# Reading a nanobody interface with a GST N-terminal domain protein

The starting design is a nanobody that sits against several loops and adjoining helix residues of its target, a GST N-terminal domain-containing protein from Bacillota. All structures and all shifts in binding described here come from computation, with nothing measured.

Target sequence: MENLRLFVGTVCPFCKRVEKFIEDNKIEGVELVNIDENVQAREDLIEKGGKKQVPALDLGDKIMYESLDIMNYLKTKGE

Starting nanobody: QVQLVESGGALVQPGGSLRLSCAASGFSSSTAATRWYRQAPGKEREWVAGIYGYGGYVSYEDSVKGRFTISRDDARNTVYLQMNSLKPEDTAVYYCAKDDDIYYYDAEEYWGQGTQVTVSS

Here is the predicted structure of the unmutated complex.
Amino acid sequence: MENLRLFVGTVCPFCKRVEKFIEDNKIEGVELVNIDENVQAREDLIEKGGKKQVPALDLGDKIMYESLDIMNYLKTKGE
Amino acid sequence: QVQLVESGGALVQPGGSLRLSCAASGFSSSTAATRWYRQAPGKEREWVAGIYGYGGYVSYEDSVKGRFTISRDDARNTVYLQMNSLKPEDTAVYYCAKDDDIYYYDAEEYWGQGTQVTVSS
Repeated sequence: MENLRLFVGTVCPFCKRVEKFIEDNKIEGVELVNIDENVQAREDLIEKGGKKQVPALDLGDKIMYESLDIMNYLKTKGE
Repeated sequence: QVQLVESGGALVQPGGSLRLSCAASGFSSSTAATRWYRQAPGKEREWVAGIYGYGGYVSYEDSVKGRFTISRDDARNTVYLQMNSLKPEDTAVYYCAKDDDIYYYDAEEYWGQGTQVTVSS
């Protein structure tokens, strides 16, 4: 299983909610990537997902948007 | 019409200072995130600094911390990048980018045309 990328923004309340969920639930295998500070990551997000919306979870060949869906996915994936 | 115009780029000696300006017009919010990027010849564009949200939270790339200061003039809808102690490796075209809205799950992002900074003896 490859590590997942979570695209986040610098001032983004929904992103912070997912980040806190990851921390509280000790979920591993998720790399946080700030699209404000990483030009290539921003381009990757737009190319794969079609829009610059965060938080967004990179599943490899597609992007999952929406903080609630992301948290539900991560909970089931991480046990 | 939405427009971003960078200015202030110049040729300076090492150790010198410049202030870049990013003047915005036609945006719905003066406090939406504004970021500075730079691109040296043959290199990929890299993030330099950003100022975010109503509170004006600022952040800097490590190599410019302590030398560069980003600030915002809400009345003029302009963001500044004060660059001190300039080094040859700071030579680049500097671009500003500004988001259309302060809360942006799908906000558009606009870019200026860039301003050249050259640090050379």

Numbering runs sequentially along each chain, without an antibody scheme. The binder's Arg35, Tyr37 and Tyr52 gather around target Asp36, while its Tyr52 and Tyr57 cover target Thr10. In CDR3, binder Asp99 and Glu109 face a basic patch formed by target Arg42 and Lys52. This design is the current lead until a variant outranks it.

## 1. Arg35Ser

What happens when Arg35Ser puts a small, neutral side chain in CDR1?

Result: Predicted binding is much weaker. Arginine forms a salt bridge with target Asp36, and the serine variant cannot be placed reliably on the target. Serine probably lacks both the reach and the charge to serve that aspartate.

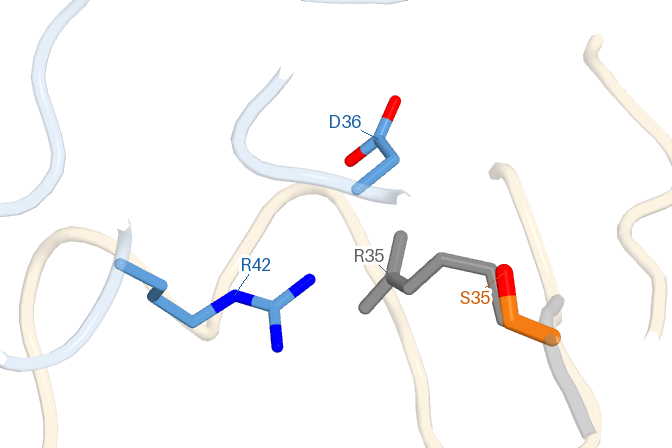
Arg35Ser overlaid on the lead's pose, with the old side chain gray, the new one orange, and target Asp36 and Arg42 blue. These views use one predicted model apiece and draw its polar contacts as dashes; the text goes by what most predictions agree on, which may be fewer bonds.

## 2. Tyr57Asn

How does the CDR2 change Tyr57Asn fare?

Result: It is expected to hurt. Tyrosine rests against target Thr10, and with asparagine the binding geometry becomes uncertain. A short amide likely cannot supply the ring's broad surface.

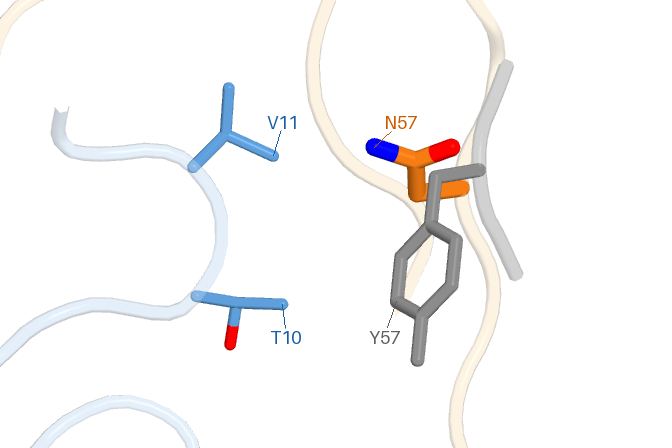
Tyr57Asn beside target Thr10 and Val11.

## 3. Glu108Pro

What does Glu108Pro do in CDR3?

Result: Predicted binding weakens sharply, and no dependable pose emerges. The glutamate has no lasting target contact, so a lost interaction does not explain this. Proline restricts the backbone and removes its amide hydrogen, which may distort the loop.

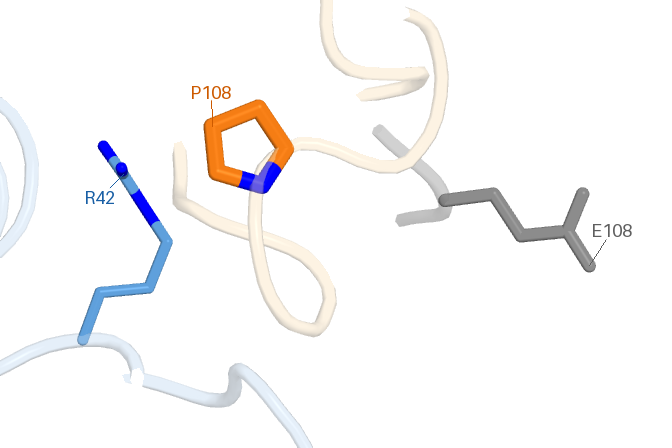
Glu108Pro overlaid on the lead's pose, with target Arg42.

## 4. Tyr104Leu

Does it matter if Tyr104Leu trades a CDR3 ring for a branched chain?

Result: Yes, predicted binding is weaker. Tyrosine only grazes target Val11, Asp36 and Lys52, yet the leucine variant finds no convincing placement. The ring or its hydroxyl may matter more than those light contacts suggest.

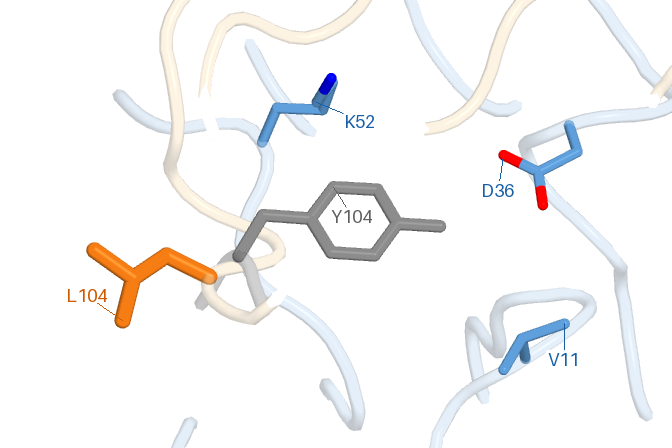
Tyr104Leu near target Val11, Asp36 and Lys52.

## 5. Tyr52Asn

What follows from Tyr52Asn, which puts a small amide in CDR2?

Result: The change is expected to hurt. Tyrosine lies across target Thr10, Val11 and Asp36, whereas the variant's position is unresolved. Asparagine is probably too small to span these two stretches of target chain.

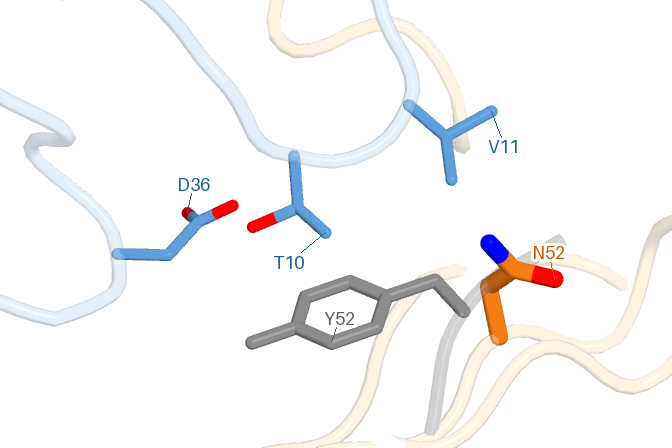
Tyr52Asn superimposed on the lead's pose, with target Thr10, Val11 and Asp36.

## 6. Tyr105Trp

What comes of enlarging a CDR3 ring with Tyr105Trp?

Result: Predicted binding is about the same. Tryptophan keeps tyrosine's contact with target Phe14 and also reaches target Gln53. The extra contact brings no evident gain, and the change is not kept.

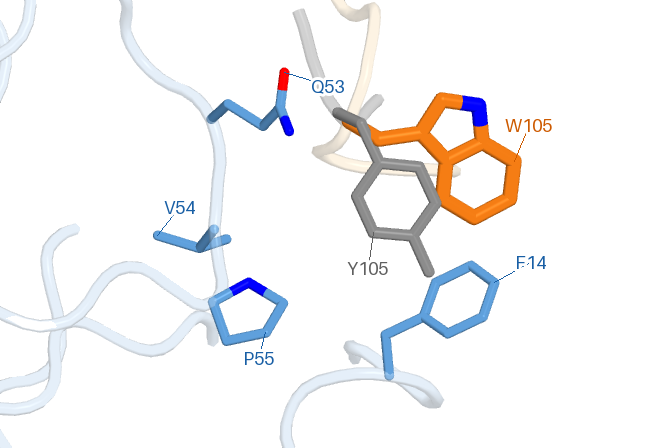
Tyr105Trp with target Phe14, Gln53, Val54 and Pro55.

## 7. Glu109Met

How does removing a CDR3 charge with Glu109Met play out?

Result: Binding is predicted to weaken. Glutamate forms salt bridges with target Arg42 and Lys52, and the methionine variant has no well-defined pose. Methionine offers similar length, so the missing charge is the likely cause.

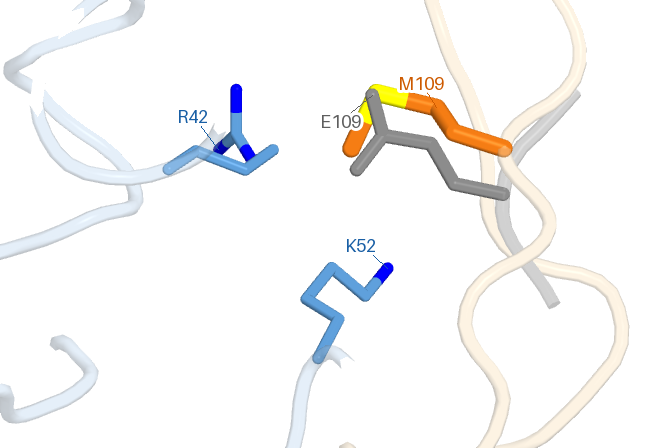
Glu109Met near target Arg42 and Lys52.

## 8. Asp99Lys

What if Asp99Lys reverses a charge in CDR3?

Result: This is expected to hurt badly. Aspartate sits near the like-charged target Asp36 but pairs with target Lys52. With lysine, the complex cannot be modelled with confidence. Turning attraction to Lys52 into repulsion plausibly outweighs any relief near Asp36.

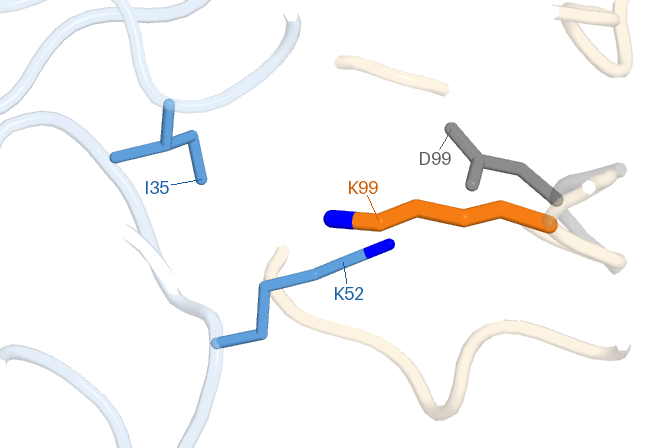
Asp99Lys overlaid on the lead's pose, with target Ile35 and Lys52.

## 9. Tyr52Asp

How does an acid in CDR2, Tyr52Asp, compare with the current lead?

Result: Predicted binding is far weaker, with no trustworthy pose. The change removes the ring covering target Thr10, Val11 and Asp36, and may add repulsion from that aspartate.

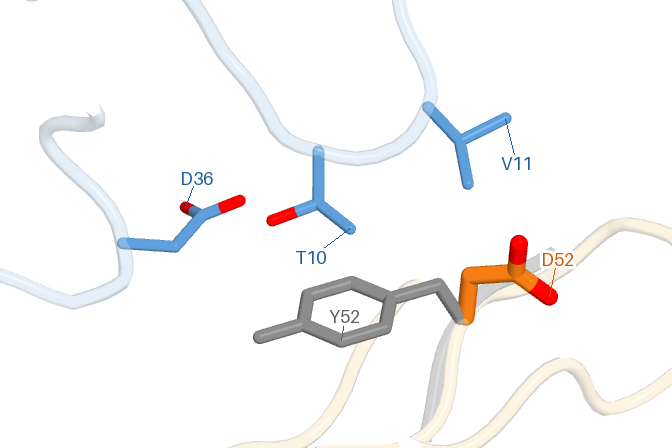
Tyr52Asp set onto the lead's pose, with target Thr10, Val11 and Asp36.

## 10. Tyr104Met

What does a flexible chain do in CDR3, as in Tyr104Met?

Result: It weakens predicted binding. Tyrosine's glancing contacts with target Val11, Asp36 and Lys52 give way to an uncertain placement. Taken with leucine, this suggests that hydrophobicity alone is not enough here.

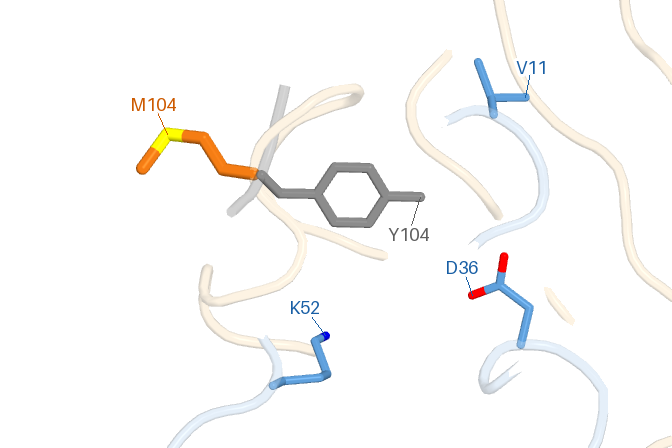
Tyr104Met beside target Val11, Asp36 and Lys52.

## 11. Tyr105Phe

Does removing a CDR3 hydroxyl through Tyr105Phe make a difference?

Result: Predicted binding is essentially unchanged, and the lead keeps tyrosine. Both rings lean on target Phe14, so the hydroxyl appears dispensable.

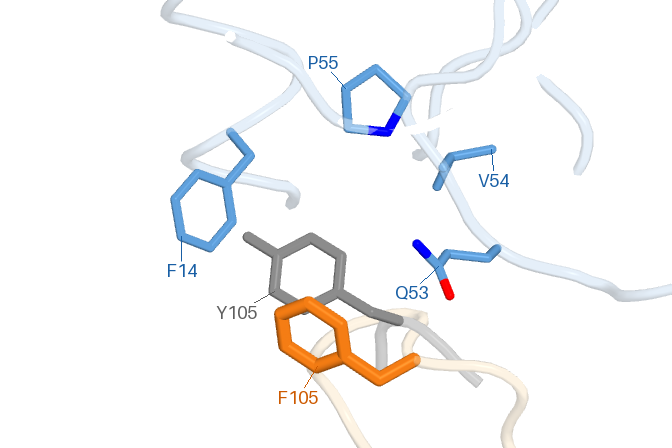
Tyr105Phe with target Phe14, Gln53, Val54 and Pro55.

## 12. Arg35Glu

What happens when Arg35Glu flips a charge in CDR1?

Result: A large loss in binding is predicted, and the pose is unsettled. Arginine lies near target Arg42 and Lys52, which might welcome an acid, but its salt-bridge partner is target Asp36. As with serine, losing that pairing seems decisive, and glutamate may also repel the aspartate.

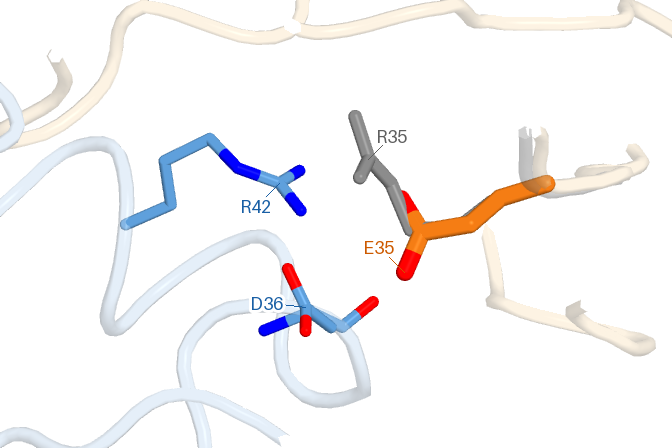
Arg35Glu overlaid on the lead's pose, with target Asp36 and Arg42.

## 13. Tyr52Leu

How does a purely nonpolar side chain fare in CDR2, with Tyr52Leu?

Result: It is expected to hurt greatly. No reliable arrangement replaces tyrosine's contacts with target Thr10, Val11 and Asp36. Branched leucine probably cannot reproduce the ring's flat face and reach.

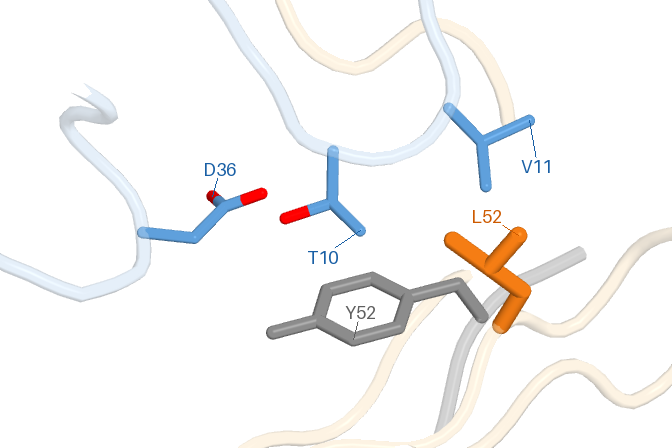
Tyr52Leu superimposed on the lead's pose, with target Thr10, Val11 and Asp36.

## 14. Tyr52Gln

And what of a longer polar chain at that site, Tyr52Gln?

Result: Predicted binding falls steeply, and the variant's placement is unclear. Glutamine can form hydrogen bonds, but the surface of target Thr10, Val11 and Asp36 appears to call for tyrosine's shape.

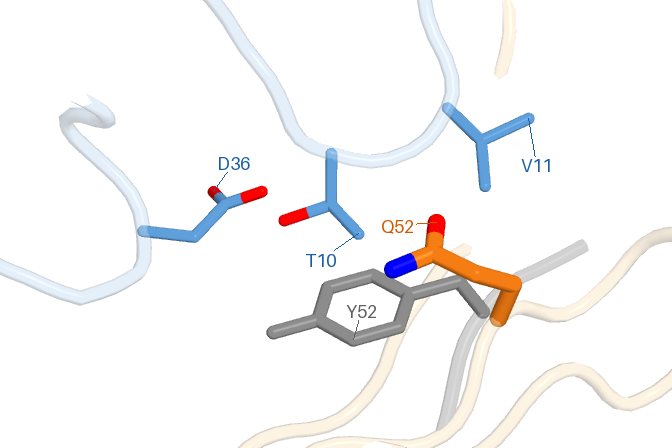
Tyr52Gln set onto the lead's pose, with target Thr10, Val11 and Asp36.

## 15. Arg35Lys

What does exchanging one base for another in CDR1, Arg35Lys, do?

Result: Predicted binding is stronger, and this variant becomes the current lead. Lysine keeps the salt bridge to target Asp36 and remains near target Arg42 and Lys52. Elsewhere, binder Ala107 gains a hydrogen bond between its backbone and that of target Lys52. The smaller charged group may let CDR3 settle closer, though the local contacts alone do not explain the gain.

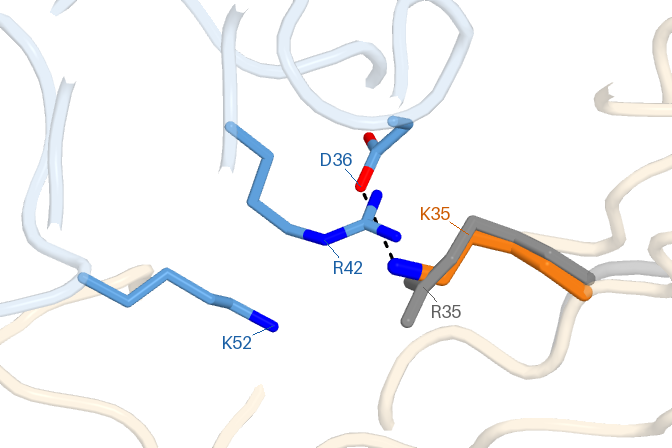
Arg35Lys with target Asp36, Arg42 and Lys52.

## 16. Ser59Lys

How does adding a positive charge to CDR2 with Ser59Lys turn out?

Result: It is expected to help, and joins Arg35Lys in the current lead. Serine only brushes target Glu37, while lysine lies against it and forms a salt bridge. Length and complementary charge likely account for the benefit. Binder Tyr103 also gains contact with target Pro13.

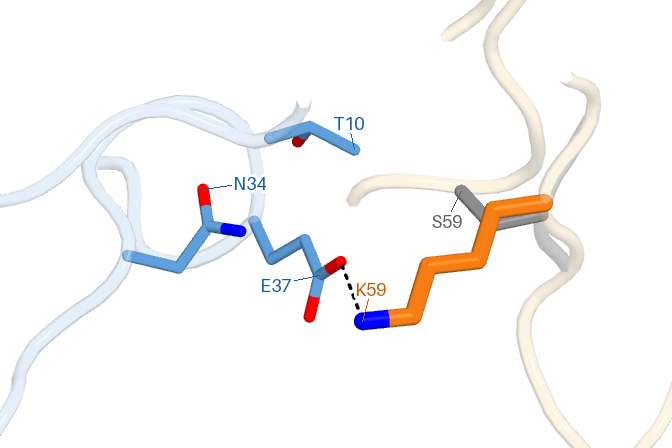
Ser59Lys near target Thr10, Asn34 and Glu37.

## 17. Ala33Pro

What does Ala33Pro do in CDR1?

Result: Predicted binding strengthens, and the change is carried forward. Neither alanine nor proline touches the target consistently, although binder Tyr103 now also meets target Val11. The effect is probably indirect, perhaps through proline holding CDR1 in a shape suited to binding.

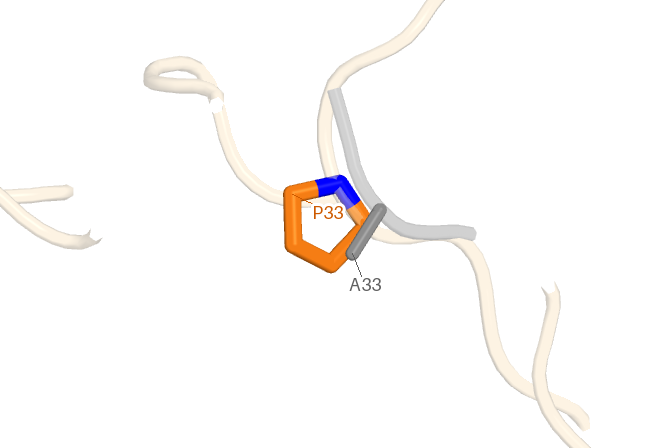
Ala33Pro, with no target residue near enough to be drawn.

## 18. Tyr52Asn

How does the CDR2 change Tyr52Asn behave in the updated lead?

Result: Predicted binding is much weaker. The ring still covers target Thr10, Val11 and Asp36 in the lead, and without it no credible pose is found. The retained changes apparently cannot make up for its loss.

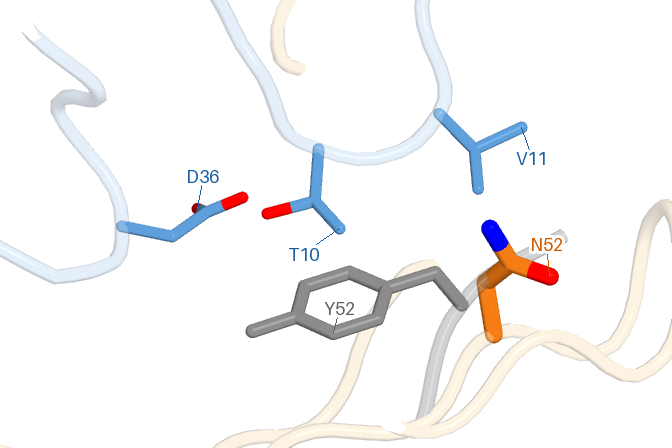
Tyr52Asn overlaid on the current lead's pose, with target Thr10, Val11 and Asp36.

## 19. Tyr105Val

What if Tyr105Val replaces a CDR3 ring with a short, branched chain?

Result: Predicted binding stays roughly level, so the lead stands. Tyrosine now rests against target Gln53, while valine only skims target Lys52 and Gln53. As with tryptophan and phenylalanine, the exact side chain seems to matter little.

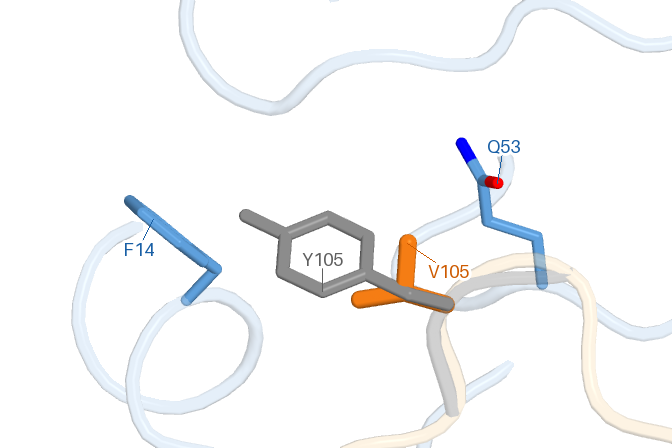
Tyr105Val beside target Phe14 and Gln53.

## The best design and what this target wants

The top-ranked variant is Ala33Pro/Arg35Lys/Ser59Lys. Its predicted binding is far stronger than the starting design's, and its interface is modelled with confidence.

Final nanobody: QVQLVESGGALVQPGGSLRLSCAASGFSSSTAPTKWYRQAPGKEREWVAGIYGYGGYVKYEDSVKGRFTISRDDARNTVYLQMNSLKPEDTAVYYCAKDDDIYYYDAEEYWGQGTQVTVSS

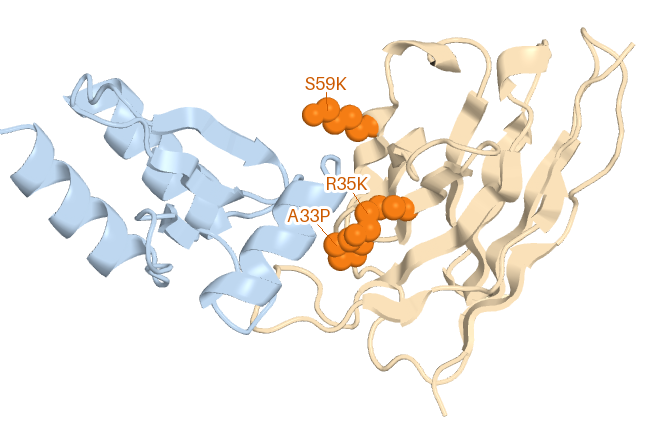
The final complex, with the target pale blue, the binder pale orange and side chains that differ from the start as orange spheres.

The predictions favor matching charges site by site. Binder position 35 wants a positive partner for target Asp36, with lysine ahead of arginine, and binder Lys59 complements target Glu37. The binder's acids serve the basic patch: Asp99 pairs with target Lys52, and Glu109 with target Arg42 and Lys52.

They also favor aromatic cover. Binder Tyr52 and Tyr57 lie over target Thr10 and Val11. Binder Tyr104, lightly engaged at first, now nestles against target Gly9, Cys12, Asp36 and Val54, hydrogen bonding to Asp36 and the backbones of target Thr10 and Val54. In the framework, Tyr37 hydrogen bonds to target Arg42 and the Asp36 backbone, and Trp47 meets target Glu37, though no variant tests either.

Backbone shape appears to count too. Binder Asp106 and Ala107 bond to the main chain of target Lys52, and proline is favored at binder position 33 but strongly disfavored at 108. Binder position 105 tolerates every replacement tried. The predictions argue against giving up the binder's rings at 52, 57 and 104, removing its charges at 35 and 109, or reversing those at 35 and 99.